# Nanobody mutations against Irp2

The target is Irp2 from Enterobacterales.

Target sequence: MISGAPSQDSLLPDNRHAADYQQLRERLIQELNLTPQQLHEESNLIQAGLDSIRLMRWLHWFRKNGYRLTLRELYAAPTLAAWNQLMLSRSPENAEKKRRPTNHPGRT

Starting nanobody, numbered sequentially along the chain: DVQLQASGGGSVQAGGSLRLSCVASQNISGGAIVGWYRQVPGSQRERVALIILGRTKYAGSVEGRFTISRDNAKNSIYLQMNNLKPEDSAVYYCRALYFRDYWGQGTQVTVSS

Computed backbone of the complex, before any changes:
Amino acid sequence: MISGAPSQDSLLPDNRHAADYQQLRERLIQELNLTPQQLHEESNLIQAGLDSIRLMRWLHWFRKNGYRLTLRELYAAPTLAAWNQLMLSRSPENAEKKRRPTNHPGRT
Amino acid sequence: DVQLQASGGGSVQAGGSLRLSCVASQNISGGAIVGWYRQVPGSQRERVALIILGRTKYAGSVEGRFTISRDNAKNSIYLQMNNLKPEDSAVYYCRALYFRDYWGQGTQVTVSS
Repeated sequence: MISGAPSQDSLLPDNRHAADYQQLRERLIQELNLTPQQLHEESNLIQAGLDSIRLMRWLHWFRKNGYRLTLRELYAAPTLAAWNQLMLSRSPENAEKKRRPTNHPGRT
Repeated sequence: DVQLQASGGGSVQAGGSLRLSCVASQNISGGAIVGWYRQVPGSQRERVALIILGRTKYAGSVEGRFTISRDNAKNSIYLQMNNLKPEDSAVYYCRALYFRDYWGQGTQVTVSS
């Protein structure tokens, strides 16, 4: 059991965030040739071996899944903890919630 | 490069308070992760309190007792520790991750019962 198991709330939600985070974590463990116990959520992914090519592919992956992140944001704090927090703030569910309760139509 | 200087540790009786300070040699106002970790000899370094992209996160054992803050004008990160317990005894390390990962040298906190 790794800390990457989502909370029980994450296992039940309508959105894709929990599934996407789990995929991110699993693939990073494989890409960096780590065990689950070696990748803590505050671990510096660049120091763990994440290179610029992989970082660009992750940026594309995030955008393909609807997370509006920038390369600078990923690179400034390259950790699962920071990336997860960016995913929550930029998730398709968060965009949907803002659309429902406000008159701020989709962001340009 | 950024260098972090930790201070404010010391000895205190249980129930007491300490305030740790961490001063950066350069501007860290854009830092994405700043915070405090602690380590007891023979154990892994553990998270105590972090500011991650402007949001705070605390270890459960310290929530409600410890408060992390930052002063960007002074390039400083603080940890206010109230109602200290013997199990809080450790070397406390500050961290700043802003493109590169920076760690302070540590400051010892000792809480006697």

All structures and binding outcomes here are computed predictions, not measurements.

## Trial 1: L53->E

Problem: Is swapping the starting design for the L53->E variant predicted to improve binding?

Solution: No, it is a large setback. Binder L53, in CDR2, rests against the target's helical A82, Q85 and L86. With glutamate, no reliable pose emerges, probably because a charge suits this largely nonpolar patch poorly.

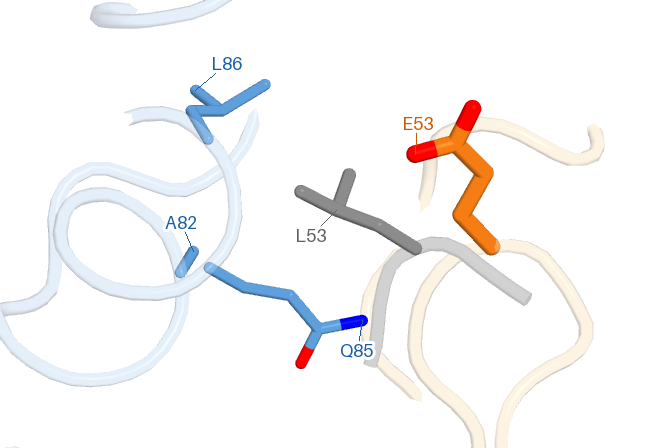
L53->E overlaid on the earlier pose beside A82, Q85 and L86, with the old side chain gray, the new one orange and target residues blue. Each close-up shows one of several predicted models, with close polar atoms joined by dashes; the text follows the consensus of the predictions, so the two can differ.

## Trial 2: I33->K and F99->Y

Problem: Is this variant a tighter or looser predicted binder than the best design so far?

Solution: Much looser, with no dependable pose. Binder I33 (CDR1) touches target T79, while F99 (CDR3) lies against target R72, Y75 and A76. Either the new charge or the added hydroxyl could be costly to bury.

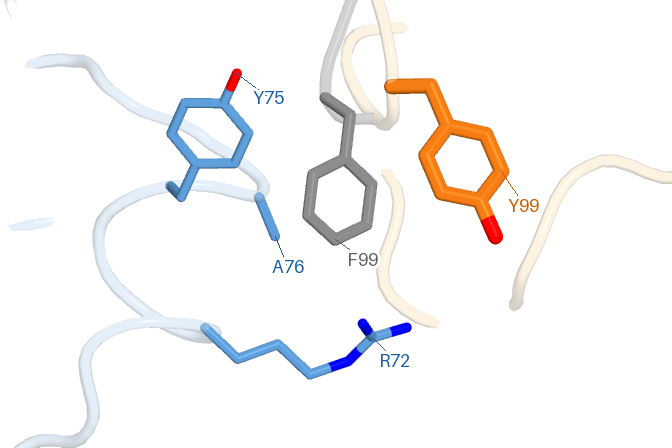
F99->Y overlaid on the earlier pose, with target R72, Y75 and A76.

## Trial 3: L97->F

Problem: On predicted binding, keep or toss L97->F?

Solution: Toss; it worsens sharply. Binder L97, in CDR3, nestles against target loop residues A77 and P78. Phenylalanine leaves the pose uncertain, suggesting that hydrophobicity alone is insufficient and shape matters.

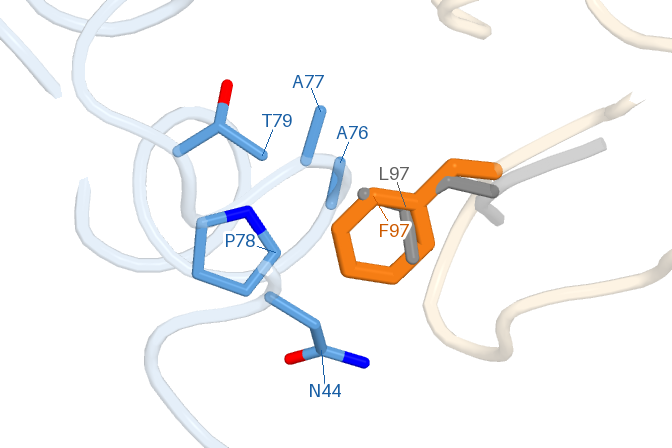
L97->F with target N44 and A76 through T79.

## Trial 4: I33->L and R55->T

Problem: Say whether this pair raises predicted binding.

Solution: It does, and both mutations carry forward. In CDR2, binder T55 keeps arginine's contact with target Q85 and adds a hydrogen bond to it. L33 only grazes target E42 and T79, whereas isoleucine sat against T79. Neither mutation can be credited alone.

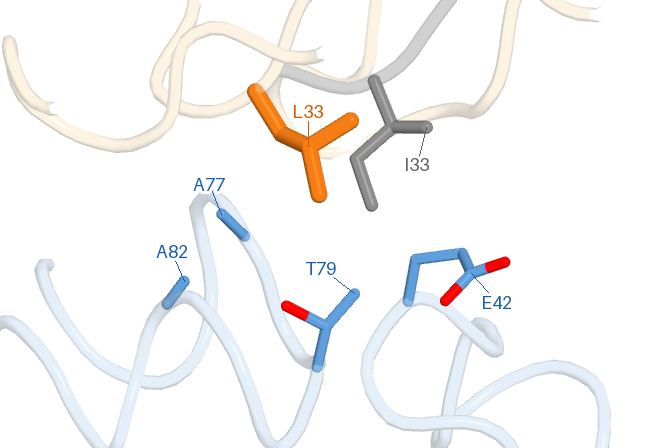
I33->L with target E42, A77, T79 and A82.

## Trial 5: L50->V and L97->P

Problem: Would this variant be expected to outcompete the best design so far?

Solution: No, it would plausibly lose badly, and no convincing pose forms. Binder L50 (CDR2) leans on target E42, and L97 on A77 and P78. Valine shortens the reach and proline constrains the backbone; either could be responsible.

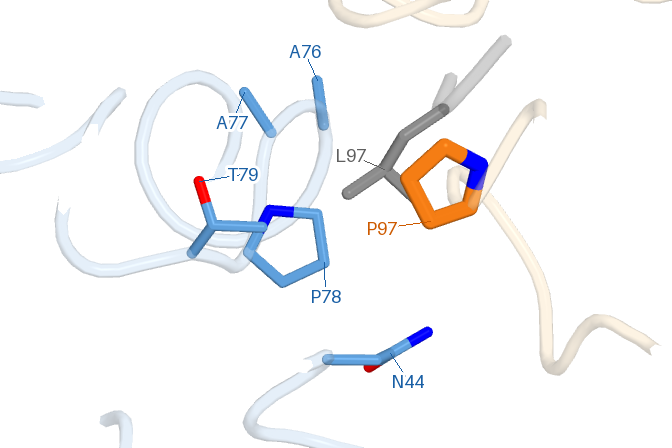
L97->P with target N44 and A76 through T79.

## Trial 6: K57->Y and Y98->K

Problem: Is switching to this variant predicted to improve binding?

Solution: No, it is a major setback, without a reliable pose. Binder K57 (CDR2) forms a salt bridge with target E41, which tyrosine cannot do. Y98 (CDR3) touches target A76 and hydrogen-bonds to R72, which might repel lysine. The effects cannot be separated.

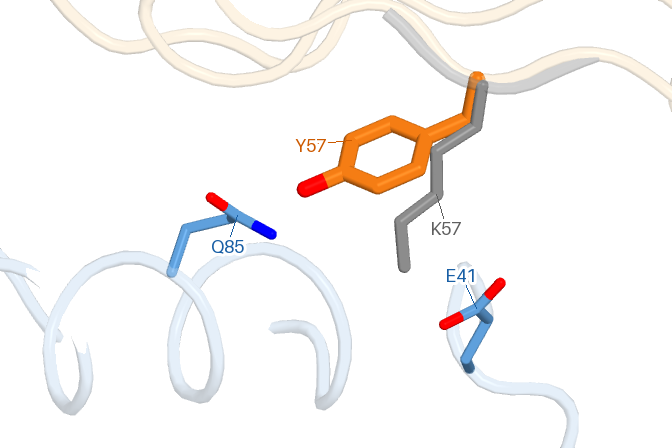
K57->Y overlaid on the earlier pose, with target E41 and Q85.

## Trial 7: G30->P

Problem: Does G30->P make a tighter or looser predicted binder?

Solution: Much tighter, so it carries forward. Neither residue at this CDR1 position steadily touches the target. Elsewhere, binder L97 gains target N44, while L53 loses A82 and Y98 loses its hydrogen bond to R72. These contacts do not explain the gain; proline may stiffen the loop in a useful shape.

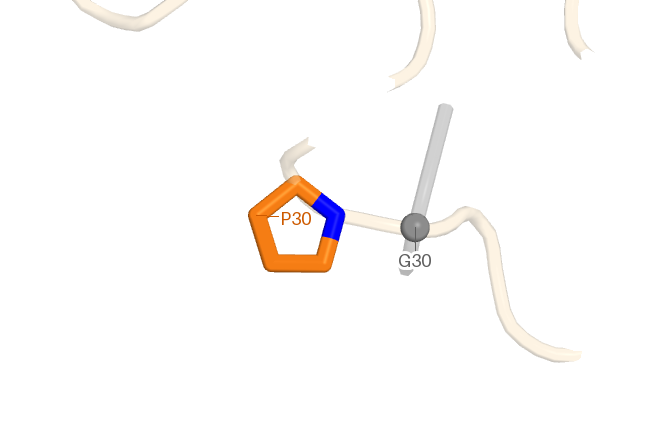
G30->P, with no target residue close enough to draw.

## Trial 8: L97->D

Problem: Keep or toss L97->D, going by predicted binding?

Solution: Toss; it falls steeply, and the pose becomes uncertain. Binder L97 now fits against target N44, A77 and P78. Aspartate probably brings an unpaired charge where nonpolar packing is needed.

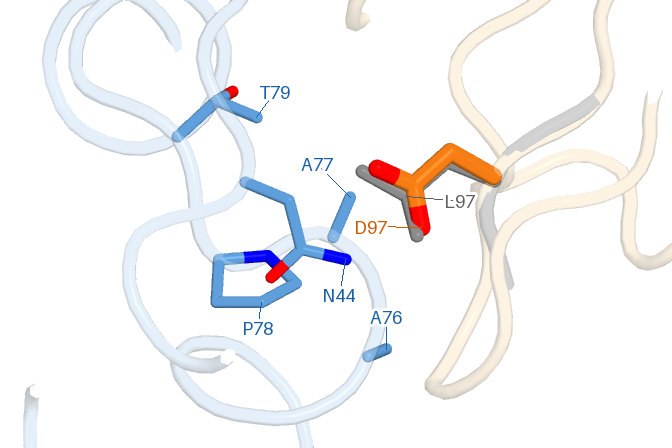
L97->D overlaid on the earlier pose, with target N44 and A76 through T79.

## Trial 9: K57->A and Y98->W

Problem: Say whether these mutations raise predicted binding.

Solution: They don't; they lower it greatly. Binder A57 gives up the salt bridge to target E41 and touches Q85 instead. W98 keeps target A76 and adds R72, while other CDR1 and CDR2 contacts rearrange. The lost charge pair is a plausible cause, but tryptophan's bulk may contribute.

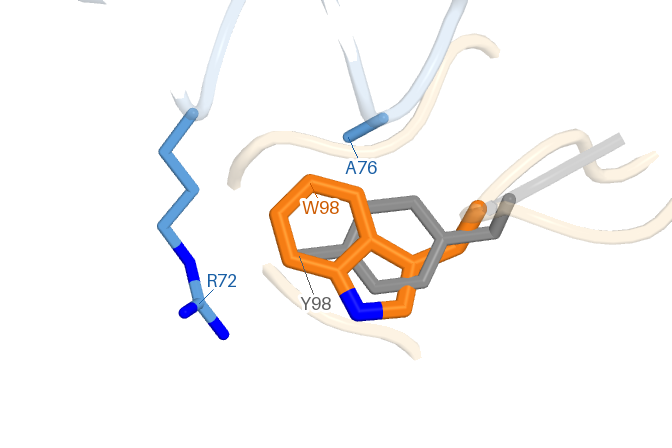
Y98->W with target R72 and A76.

## Trial 10: T55->H

Problem: Would T55->H be expected to outcompete the best design so far?

Solution: Plausibly not; they look evenly matched, so threonine stays. Binder H55 still touches target Q85 without the hydrogen bond, and Y98 regains its bond to target R72. The Q85 bond may be dispensable, or the changes may cancel.

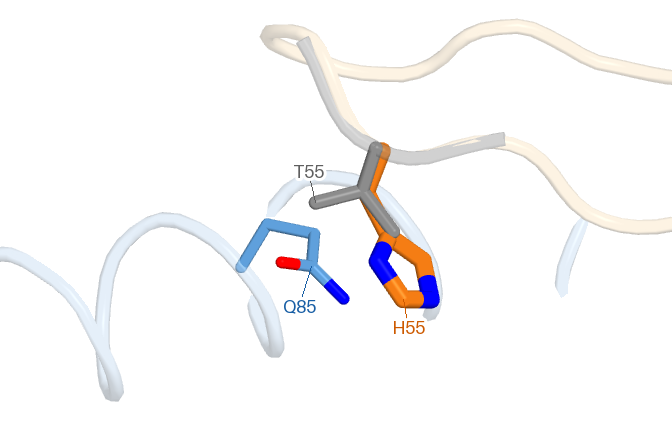
T55->H with target Q85.

## Trial 11: L50->R and L97->S

Problem: Is adopting this variant predicted to improve binding?

Solution: No, it is a large setback. Binder R50 adds a salt bridge with target E42, but framework R47 loses its bridge to E41. S97 hydrogen-bonds to target N44, giving up leucine's packing there and on A77 and P78. New polar contacts apparently fail to repay the losses, though neither mutation is isolated.

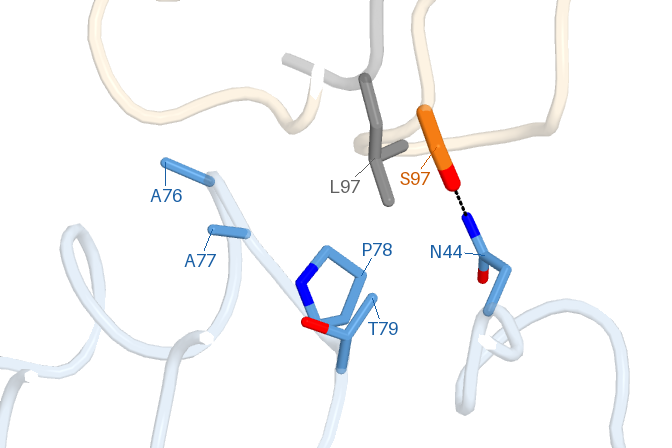
L97->S with target N44 and A76 through T79.

## Trial 12: L33->V

Problem: Is L33->V a tighter or looser predicted binder than the best design so far?

Solution: Looser. Binder L33 by now sits against target E42 and T79, whereas valine merely brushes A77, T79 and A82. Binder L97 also loses target A77. Valine seems too short to fill this space.

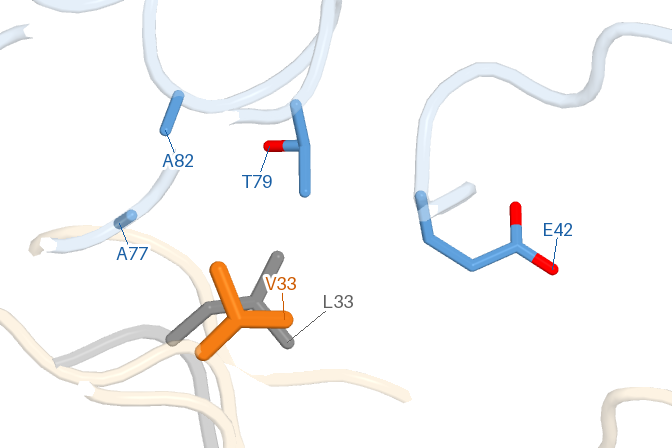
L33->V with target E42, A77, T79 and A82.

## Trial 13: T55->L

Problem: For predicted binding, keep or toss T55->L?

Solution: Either; it is about unchanged, and threonine stays. Binder L55 retains contact with target Q85, but its side chain cannot hydrogen-bond. Together with histidine, this suggests that the bond matters little.

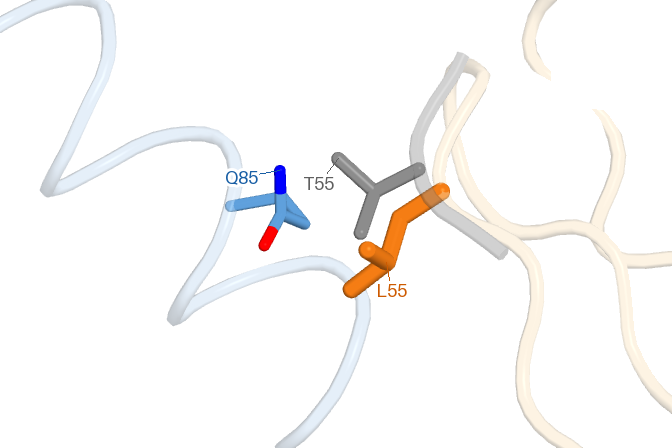
T55->L with target Q85.

## Trial 14: L97->W

Problem: Say whether L97->W raises predicted binding.

Solution: It doesn't; binding is predicted to drop sharply, with no trustworthy pose. Like phenylalanine, tryptophan is probably too bulky for the space binder L97 fills against target N44, A77 and P78.

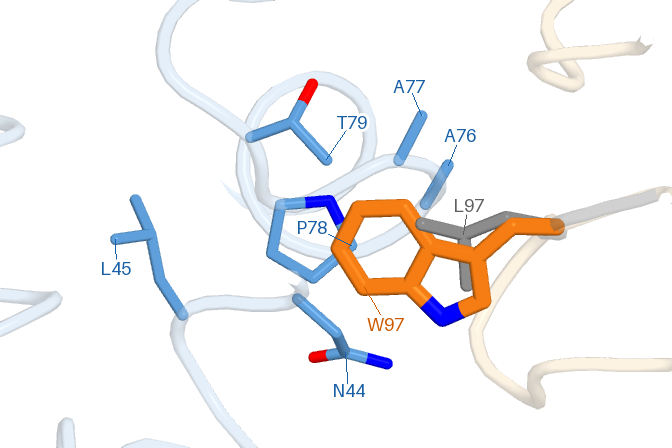
L97->W overlaid on the earlier pose, with target N44, L45 and A76 through T79.

## Trial 15: L50->M

Problem: Would L50->M be expected to outcompete the best design so far?

Solution: Yes, plausibly it would, and it carries forward. Binder M50 keeps leucine's contact with target E42 and also reaches E41. Its longer, flexible, uncharged side chain may settle along the glutamates' carbon stems while sparing nearby salt bridges.

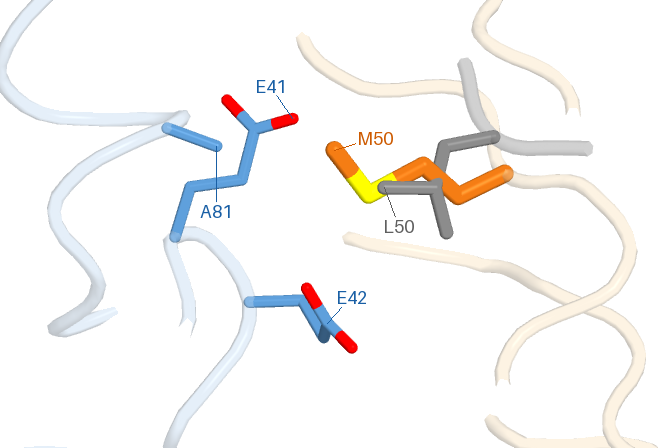
L50->M with target E41, E42 and A81.

## Trial 16: T55->R and F99->S

Problem: Is swapping in this variant predicted to improve binding?

Solution: No, it is a severe setback. Binder R55 touches target Q85 without threonine's hydrogen bond. S99 keeps the backbone bond to target A76, touches Y75 and bonds to its backbone, but loses the ring's packing on R72 and A76. L97 also loses target A77. Since position 55 tolerates other changes, the missing ring is the likelier cause, though it is not tested alone.

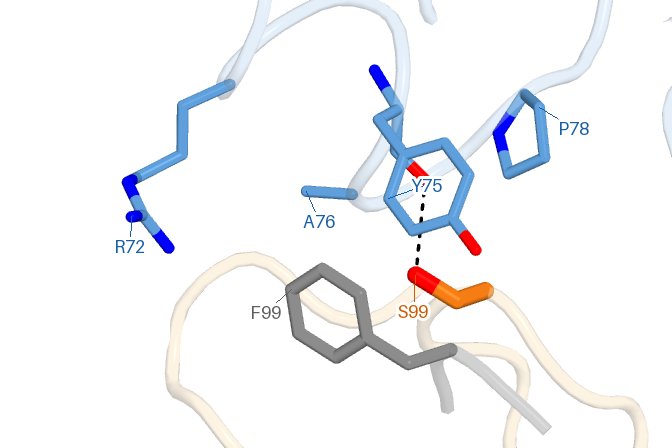
F99->S with target R72, Y75, A76 and P78.

## Trial 17: Y98->G

Problem: Does Y98->G give tighter or looser predicted binding?

Solution: Much looser. Binder Y98 rests on target A76, while glycine only skims N44, A76, A77 and P78. The pose shifts: binder M50 and K57 lose their packing on target E41, and R95 trades its hydrogen bond to E42's backbone for a salt bridge. Tyrosine may brace CDR3, which glycine would loosen.

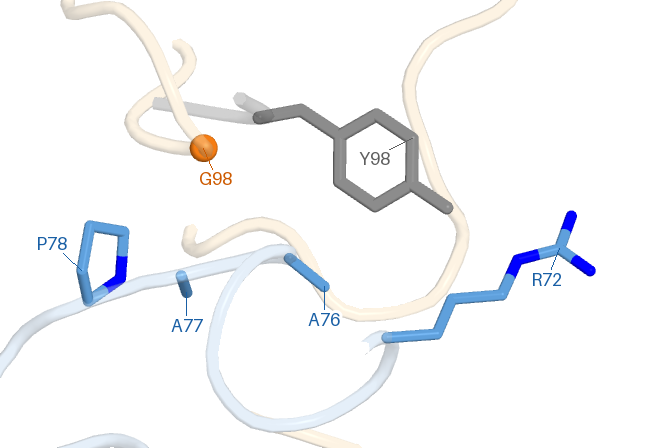
Y98->G with target R72 and A76 through P78.

## The final design

The best design combines G30->P, I33->L, L50->M and R55->T. It is predicted to bind far better than the start, with a confidently modelled interface.

Final sequence: DVQLQASGGGSVQAGGSLRLSCVASQNISPGALVGWYRQVPGSQRERVAMIILGTTKYAGSVEGRFTISRDNAKNSIYLQMNNLKPEDSAVYYCRALYFRDYWGQGTQVTVSS

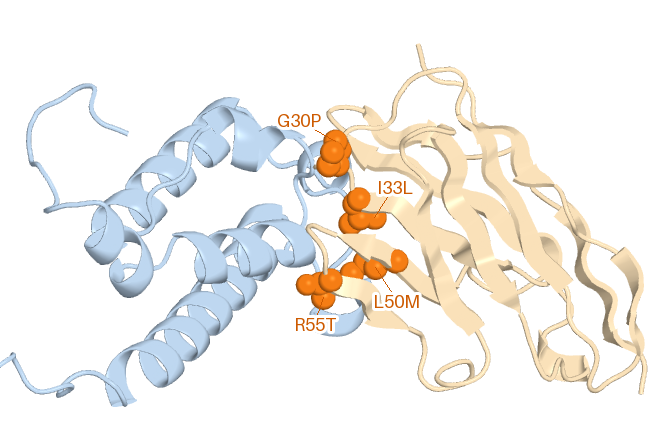
The final complex, with the target pale blue, the binder pale orange and side chains that differ from the start as orange spheres.

## What this target wants

At the target's acidic E41 and E42, the predictions favor salt bridges from binder R47 and K57, a hydrogen bond from R95 to E42's backbone, and uncharged packing from M50 and L33. Valine at 33 appears too small.

Across target R72 through P78, they favor leucine at binder 97, tyrosine at 98 and phenylalanine at 99, although the evidence for 99 comes only from paired mutations. Against the target helix spanning A81 to L86, they favor nonpolar packing from binder I52 and L53, while position 55 accepts threonine, histidine or leucine. Proline at binder 30 helps without steady target contact.

The predictions argue against acidic residues at binder 53 or 97, aromatic rings at 97, glycine at 98, and trading well-fitted packing for extra polar contacts.